The binder, a nanobody, covered a patch of a VRR-NUC domain-containing protein where strand residues lie between helices. Aromatic and aliphatic side chains share this surface with lysines and acidic residues.

Target: MAAEKNFENRVKAYLKSKGVWYIKYWGGARFTKSGIPDLLACVNGKFVAIELKAPNGKPSELQLYTIEQIKKAGGKAFVLYPKDFNKFKEWMEHEM

Starting nanobody: QVQLQESGGGLVQAGGSLRLSCAASGSIRPINPFGWYRQAPGKEREFVAGINHVDLTEYADSVKGRFTISRDNAKNTVYLQMNSLKPEDTAVYYCAVLRPSVSISVDYSESNALYWGQGTQVTVSS

Folding the sequences together gives this model.
Amino acid sequence: MAAEKNFENRVKAYLKSKGVWYIKYWGGARFTKSGIPDLLACVNGKFVAIELKAPNGKPSELQLYTIEQIKKAGGKAFVLYPKDFNKFKEWMEHEM
Amino acid sequence: QVQLQESGGGLVQAGGSLRLSCAASGSIRPINPFGWYRQAPGKEREFVAGINHVDLTEYADSVKGRFTISRDNAKNTVYLQMNSLKPEDTAVYYCAVLRPSVSISVDYSESNALYWGQGTQVTVSS
């Protein structure tokens, strides 16, 4: 989806500009774990997982479960919509 | 089923500080945000401060710079540190658990509050 990819590129550019280590998780293959957020990052020593969505996108039940499990394990995980990009940058400034 | 118990209210002189606590028990999900609200006599309840599951905070303009919301990751407990208190901060303060949200932002409207505590009185004398 072009809108989601454009948003993904903006988030990646921001992370690169701040020197944040991250990978894009390529799931969906037979032996990969399902429901993993799109971007997995290390922010000031913390595991941060970001599920990117187009404005009308909804997370799956498996994605919701994964976000909750990451939180339970001490990590940070959330869904990020384009409208919240400025709040995301504010949050990152606090976490770095 | 969620139960919320506020504590830490009381009488304080203007310029003073109080720390409110909200202990939550029951079926709370990791992605439930928390909010503090207050109701002064003769007024509608208003939002004060909120914290989401990744500790992003929001504040009403009237308390920014004076109040700080925080949480203890291990205890399901949310705090409101209230500094530089003014007589207009006098109110019953309520803790609430909001509908689960996985977005980094939260709508703290009362229509999204699922469970409320019974409230704790804060009185600031001049």

Numbering runs sequentially along each chain, without an antibody scheme. All structures and binding outcomes here were predicted, with no affinity measurements behind them. Each variant was built on, and compared with, the best design so far, called the incumbent.

## Variant 1: D55T/S103N

D55T/S103N gave a poorer predicted binder. In the incumbent, D55 in CDR2 formed a salt bridge with target K76, while S103 in CDR3 lay against target Y81 and hydrogen-bonded to D84. Threonine cannot supply that charge, but the variant's placement was too uncertain to reveal new contacts.

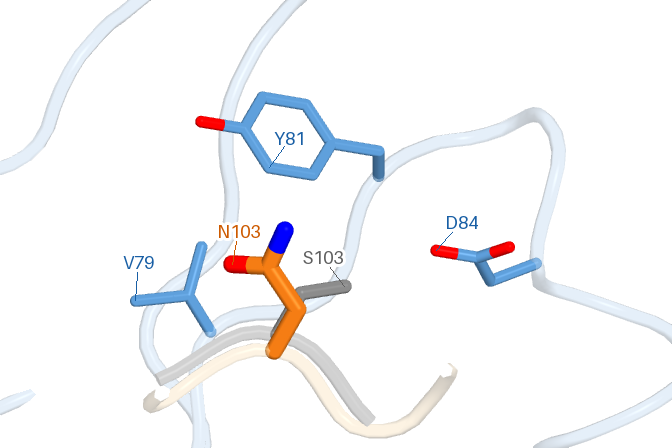
S103N near target V79, Y81 and D84, with the old side chain gray, the new one orange and target residues blue. Only one of the repeated predictions is pictured each time, with dashes for its possible hydrogen bonds; the description keeps to bonds found in a majority of the models.

## Variant 2: I31M

Predicted binding was weaker with I31M. This CDR1 position had touched target E68, and methionine reached K71 as well. However, binder H53 lost its hydrogen bond to the target A77 backbone and binder V54 left target K76, suggesting that the longer side chain disturbed CDR2.

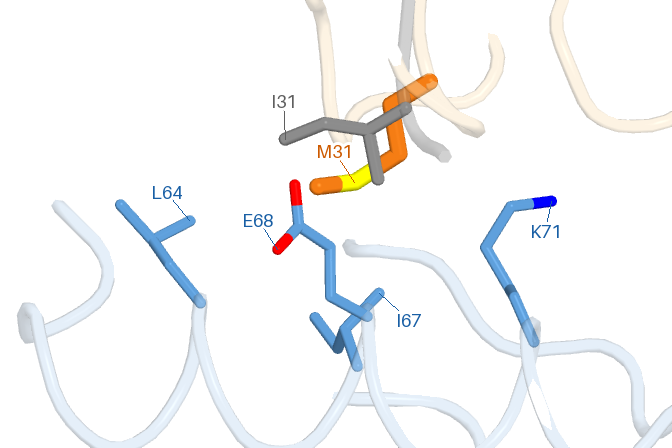
I31M beside target L64, I67, E68 and K71.

## Variant 3: R29K/P30Y

The CDR1 pair R29K/P30Y was predicted to be damaging. Tyrosine kept proline's contacts with target E68, K71 and K72 and added a backbone hydrogen bond to E68. Lysine, though still positive, lost arginine's salt bridge to E68, and binder I31 also came away from that glutamate.

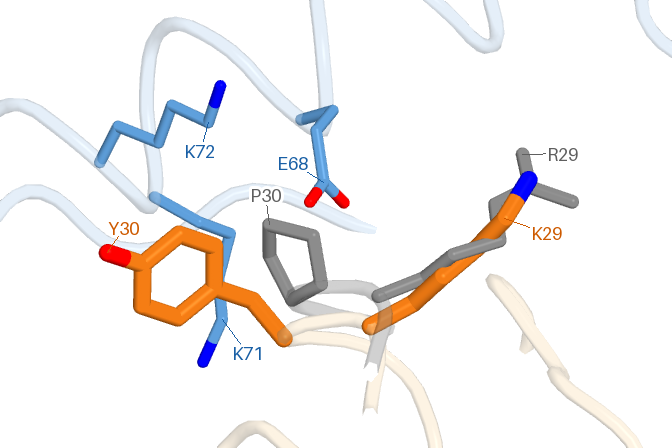
R29K/P30Y with target E68, K71 and K72.

## Variant 4: H53M/I104H

H53M/I104H made a far poorer predicted binder. H53 in CDR2 had hydrogen-bonded to target K71 and A77 and leaned on F78. I104 in CDR3 had nestled among target F78, D84, F88 and W91. No reliable arrangement emerged, but a polar histidine plausibly suited that largely aromatic site badly.

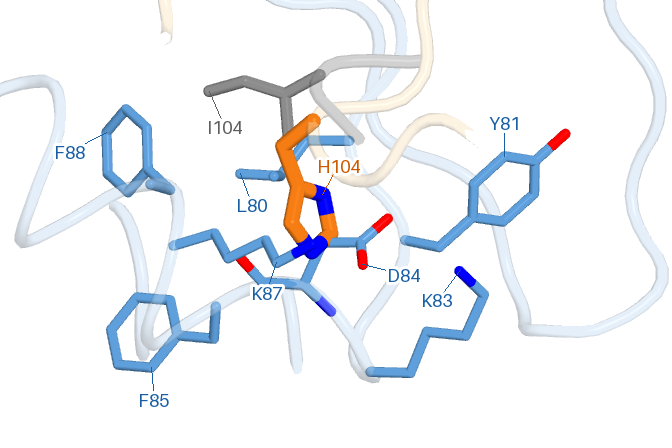
I104H near target D84, K87 and F88, with the variant laid onto the earlier design's pose.

## Variant 5: V54A/I104A

With V54A/I104A, predicted binding was much weaker. V54 in CDR2 had touched target K76, F78 and W91, sharing the aromatic residues with binder I104. The new contacts were uncertain, but shrinking both side chains probably left this hydrophobic surface poorly covered.

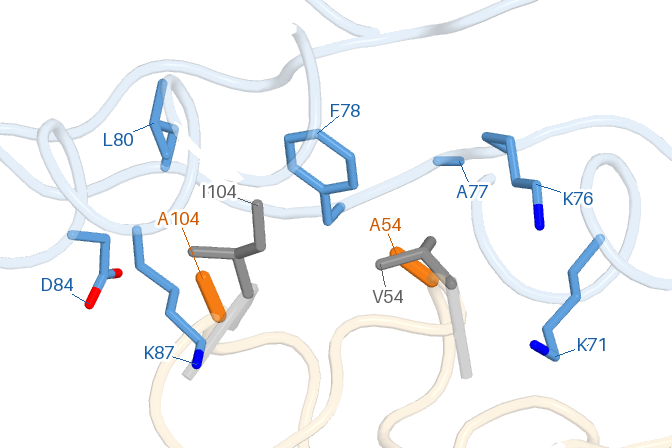
V54A/I104A around target K76, F78, L80 and D84.

## Variant 6: I31Y

I31Y was predicted to be damaging. Where isoleucine had met only target E68, tyrosine also touched I67 and K71 and hydrogen-bonded to the L64 and E68 backbone. Yet binder H53 lost its hydrogen bonds to target K71 and A77. As with methionine, local gains seemed to come at CDR2's expense.

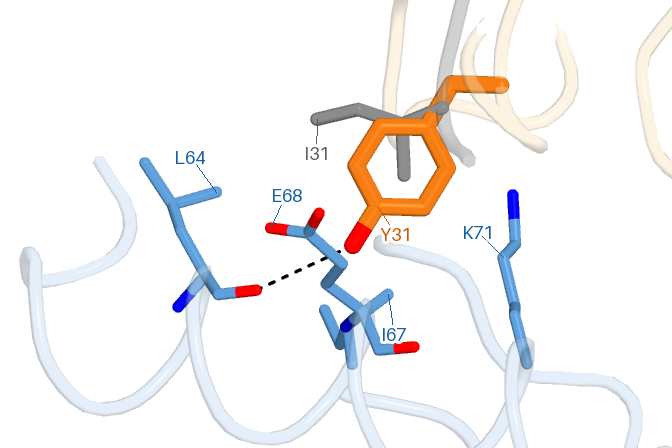
I31Y among target L64, I67, E68 and K71.

## Variant 7: I31F/V102T

Combining I31F and V102T weakened predicted binding. V102 in CDR3 had rested against target L64, I67 and V79, pairing backbone to backbone with V79. Threonine brought a hydroxyl to this nonpolar spot and phenylalanine added bulk where I31 had met target E68, but the complex could not be modelled reliably.

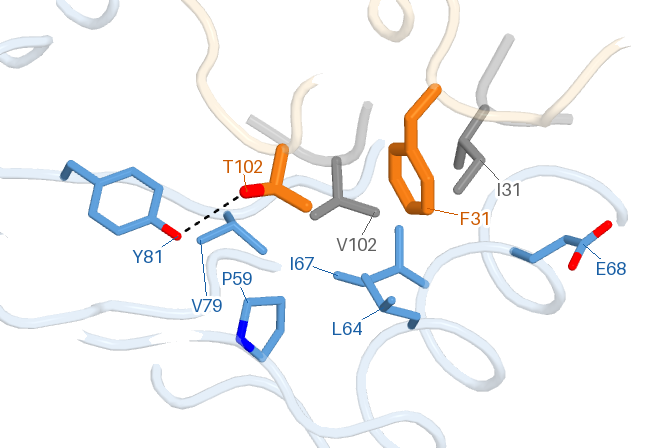
I31F/V102T near target L64, I67, E68 and V79.

## Variant 8: D55F/S105E

D55F/S105E was predicted to be severely damaging, and its position on the target was unresolved. Phenylalanine removed the charge that had paired with target K76. S105 in CDR3 had hydrogen-bonded to target K83 and D84, and a glutamate there might have been repelled by D84.

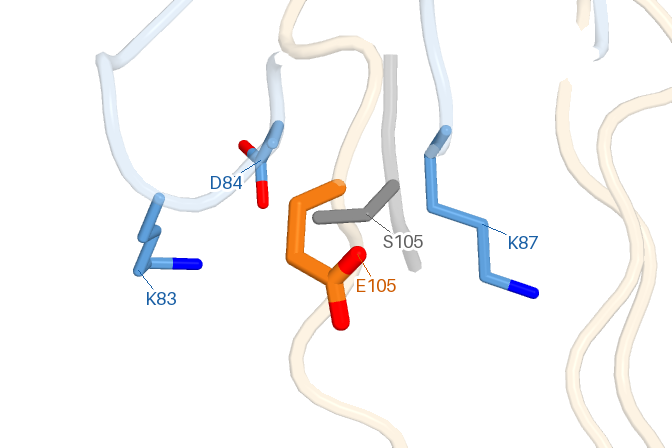
S105E beside target K83, D84 and K87.

## Variant 9: R29T

R29T alone yielded a poorer predicted binder. Short, neutral threonine only grazed target E68, with which arginine had formed a salt bridge. Lysine had lost the same bridge, so arginine's reach and guanidinium group probably mattered beyond charge alone.

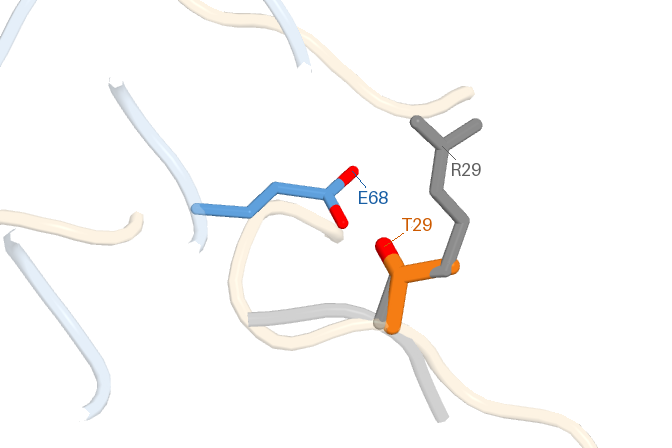
R29T opposite target E68.

## Variant 10: D55S

Predicted binding weakened with D55S. The model gave no trustworthy placement, but neutral serine could not reproduce aspartate's salt bridge to target K76. Losing that charge was a plausible cost shared with the threonine and phenylalanine variants.

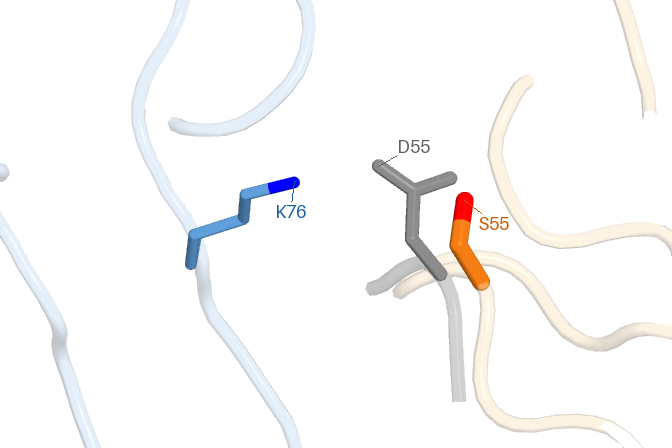
D55S next to target K76.

## Variant 11: L56Y

L56Y was predicted to be advantageous and became the incumbent. Leucine at this CDR2 position had touched only target W91. Tyrosine kept that contact, extended to K87 and E90, and hydrogen-bonded to E90. A ring with a polar tip apparently suited this boundary between aromatic and charged residues, even though binder S103 lost its bond to target D84.

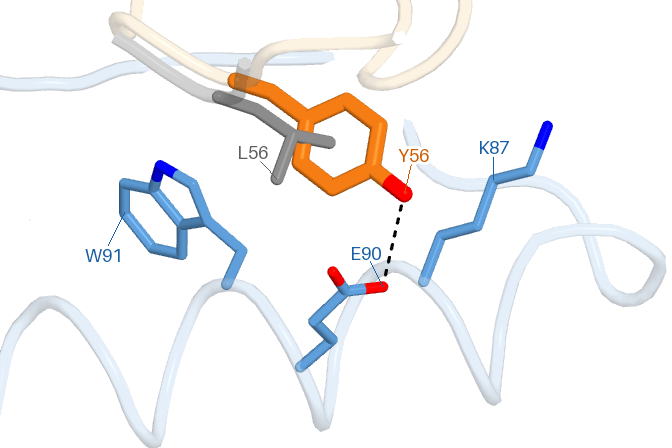
L56Y against target K87, E90 and W91.

## Variant 12: V102K/S103I

V102K/S103I proved a much poorer predicted binder. Lysine preserved the backbone pairing with target V79 and contact with L64, but gave up valine's packing against I67 and V79. Isoleucine touched target V79 in addition to Y81, while binder H53 left target F78. A charge in valine's nonpolar site was a plausible liability.

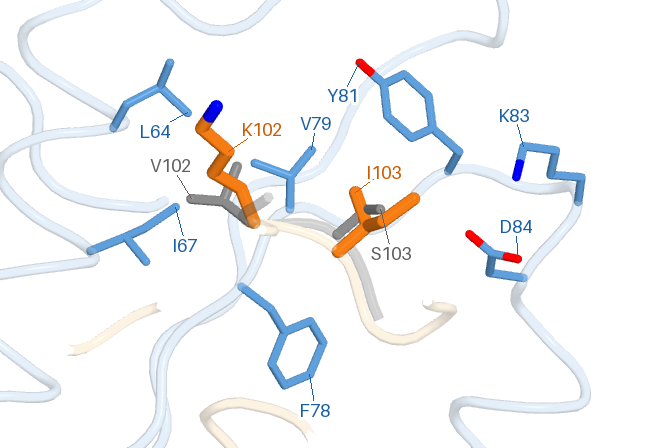
V102K/S103I near target L64, I67, V79 and Y81.

## Variant 13: I31R/E58D

For I31R/E58D, predicted binding was far weaker. R31 formed a salt bridge with target E68, but binder R29 lost its own, and binder H53 lost its backbone hydrogen bond to target K71. In CDR2, shortening E58 to aspartate broke a salt bridge with target K87, which gained a hydrogen bond from binder S105.

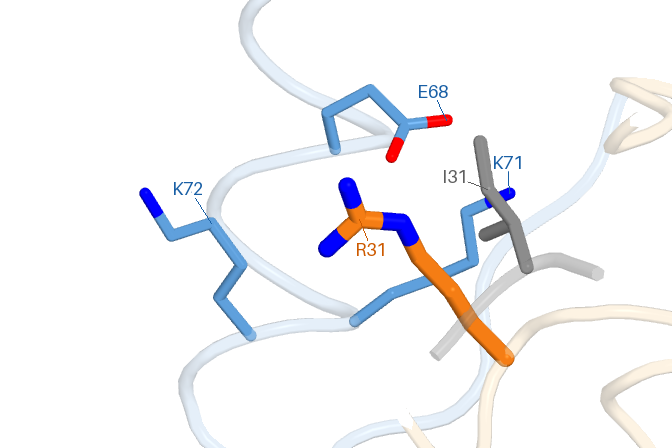
I31R near target E68, K71 and K72, with the old binder laid onto the new pose.

## Variant 14: Y56R/S103D

Y56R/S103D was predicted to be tolerated, about level with the incumbent, which stayed in place. Arginine still lay against target K87 and W91, but lost E90 and brought like charges together at K87. D103 touched target Y81 as serine had. These contacts did not explain why the losses cost so little.

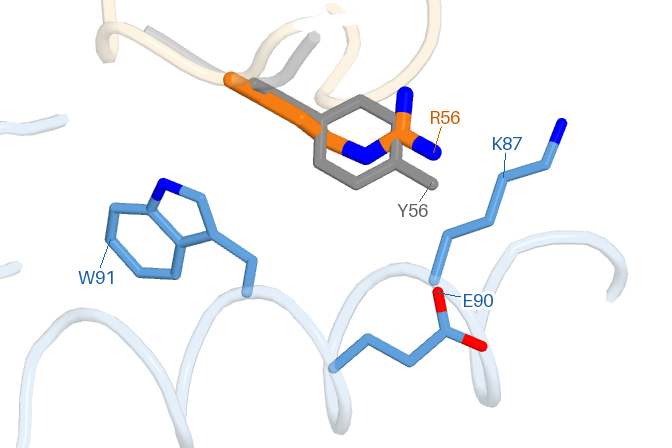
Y56R with target K87, E90 and W91.

## Variant 15: V54Y/V102L

Enlarging two valines through V54Y/V102L was predicted to be highly damaging. Both had combined close packing with backbone hydrogen bonds, V54 to target W91 and V102 to target V79. Crowding was a reasonable explanation, although no dependable model of the complex was available to show it.

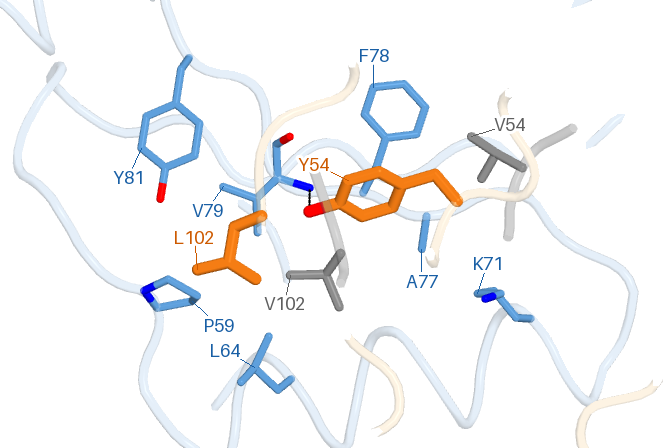
V54Y/V102L around target L64, K71, F78 and V79.

## Variant 16: V54L/Y56D

V54L/Y56D greatly weakened predicted binding. Leucine retained valine's packing against target K76, F78 and W91, but not its backbone hydrogen bond to W91. D56 gained a salt bridge to target K87 while losing tyrosine's interactions with E90. Either loss could have contributed.

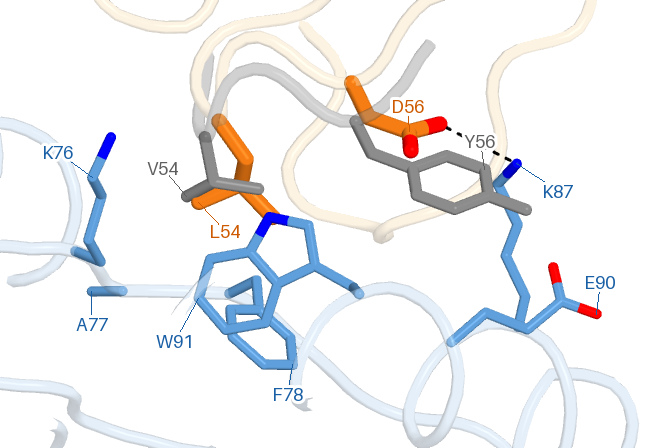
V54L/Y56D near target F78, K87, E90 and W91.

## Variant 17: E58D/I104L

E58D/I104L was a better predicted binder and replaced the incumbent, with Y56 carried along. Leucine kept isoleucine's contacts with target F78, K87 and F88 but not W91. D58 again gave up the salt bridge to target K87, which again bonded to binder S105. The contacts did not clearly account for the gain, and neither edit was tried alone.

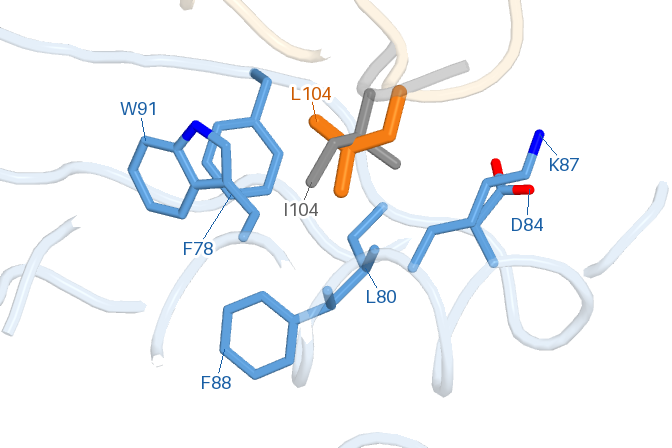
I104L among target F78, K87, F88 and W91.

## Variant 18: S103K/L104G

Predicted binding was much weaker for S103K/L104G, whose placement remained uncertain. Lysine put a long, charged side chain where serine had touched target Y81. Glycine removed the side chain that had met target F78, K87 and F88, probably leaving a hydrophobic gap.

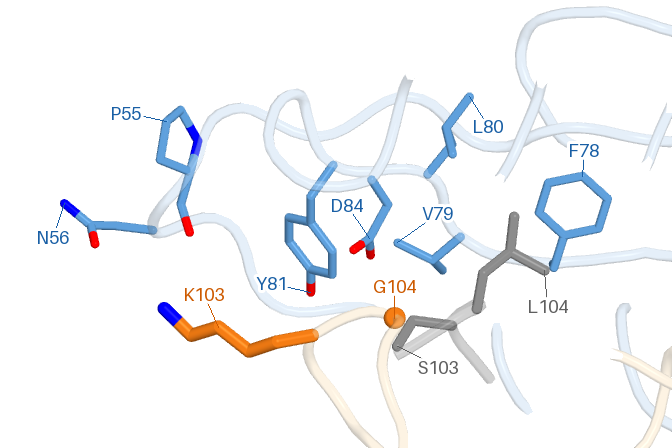
S103K/L104G near target F78, Y81 and D84, with the variant laid onto the earlier design's pose.

## The final design

Variant 17 was the best overall, carrying L56Y/E58D/I104L. It was a far better predicted binder than the start, and its interface was modelled with confidence.

Final nanobody: QVQLQESGGGLVQAGGSLRLSCAASGSIRPINPFGWYRQAPGKEREFVAGINHVDYTDYADSVKGRFTISRDNAKNTVYLQMNSLKPEDTAVYYCAVLRPSVSLSVDYSESNALYWGQGTQVTVSS

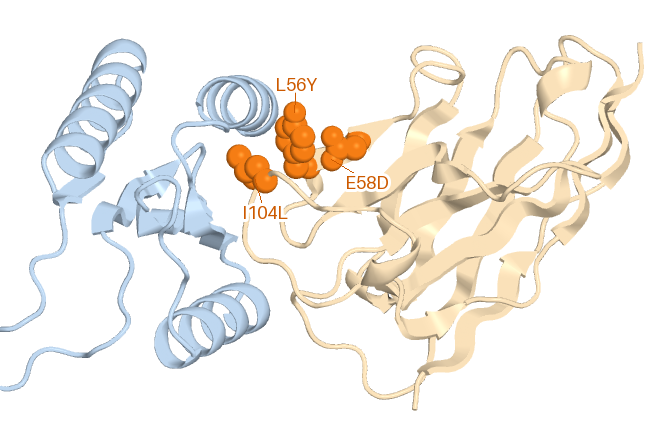
The final complex, with the target pale blue, the binder pale orange and side chains that differ from the start as orange spheres.

## What the target wanted

The predictions favored compact hydrophobic side chains at the center: binder V54 against target F78 and W91, V102 against L64, I67 and V79, and L104 against F78 and F88. Backbone hydrogen bonds from V54 and V102 accompanied this packing. Variants that shrank, enlarged or added polarity to these positions fared worse, though always with a second edit present.

Around that center, the models favored binder Y56 reaching target E90 and W91, R29 pairing with target E68, and H53 hydrogen-bonding to target K71 and A77. Binder S105 offered a small hydroxyl to target K83, D84 and K87. Aspartate was preferred at binder position 55, although its bridge to target K76 was absent from the final model.

The predictions argued against longer or aromatic replacements for binder I31, whose extra contacts came with lost H53 hydrogen bonds. They also disfavored variants that added a salt bridge while giving up existing interactions nearby.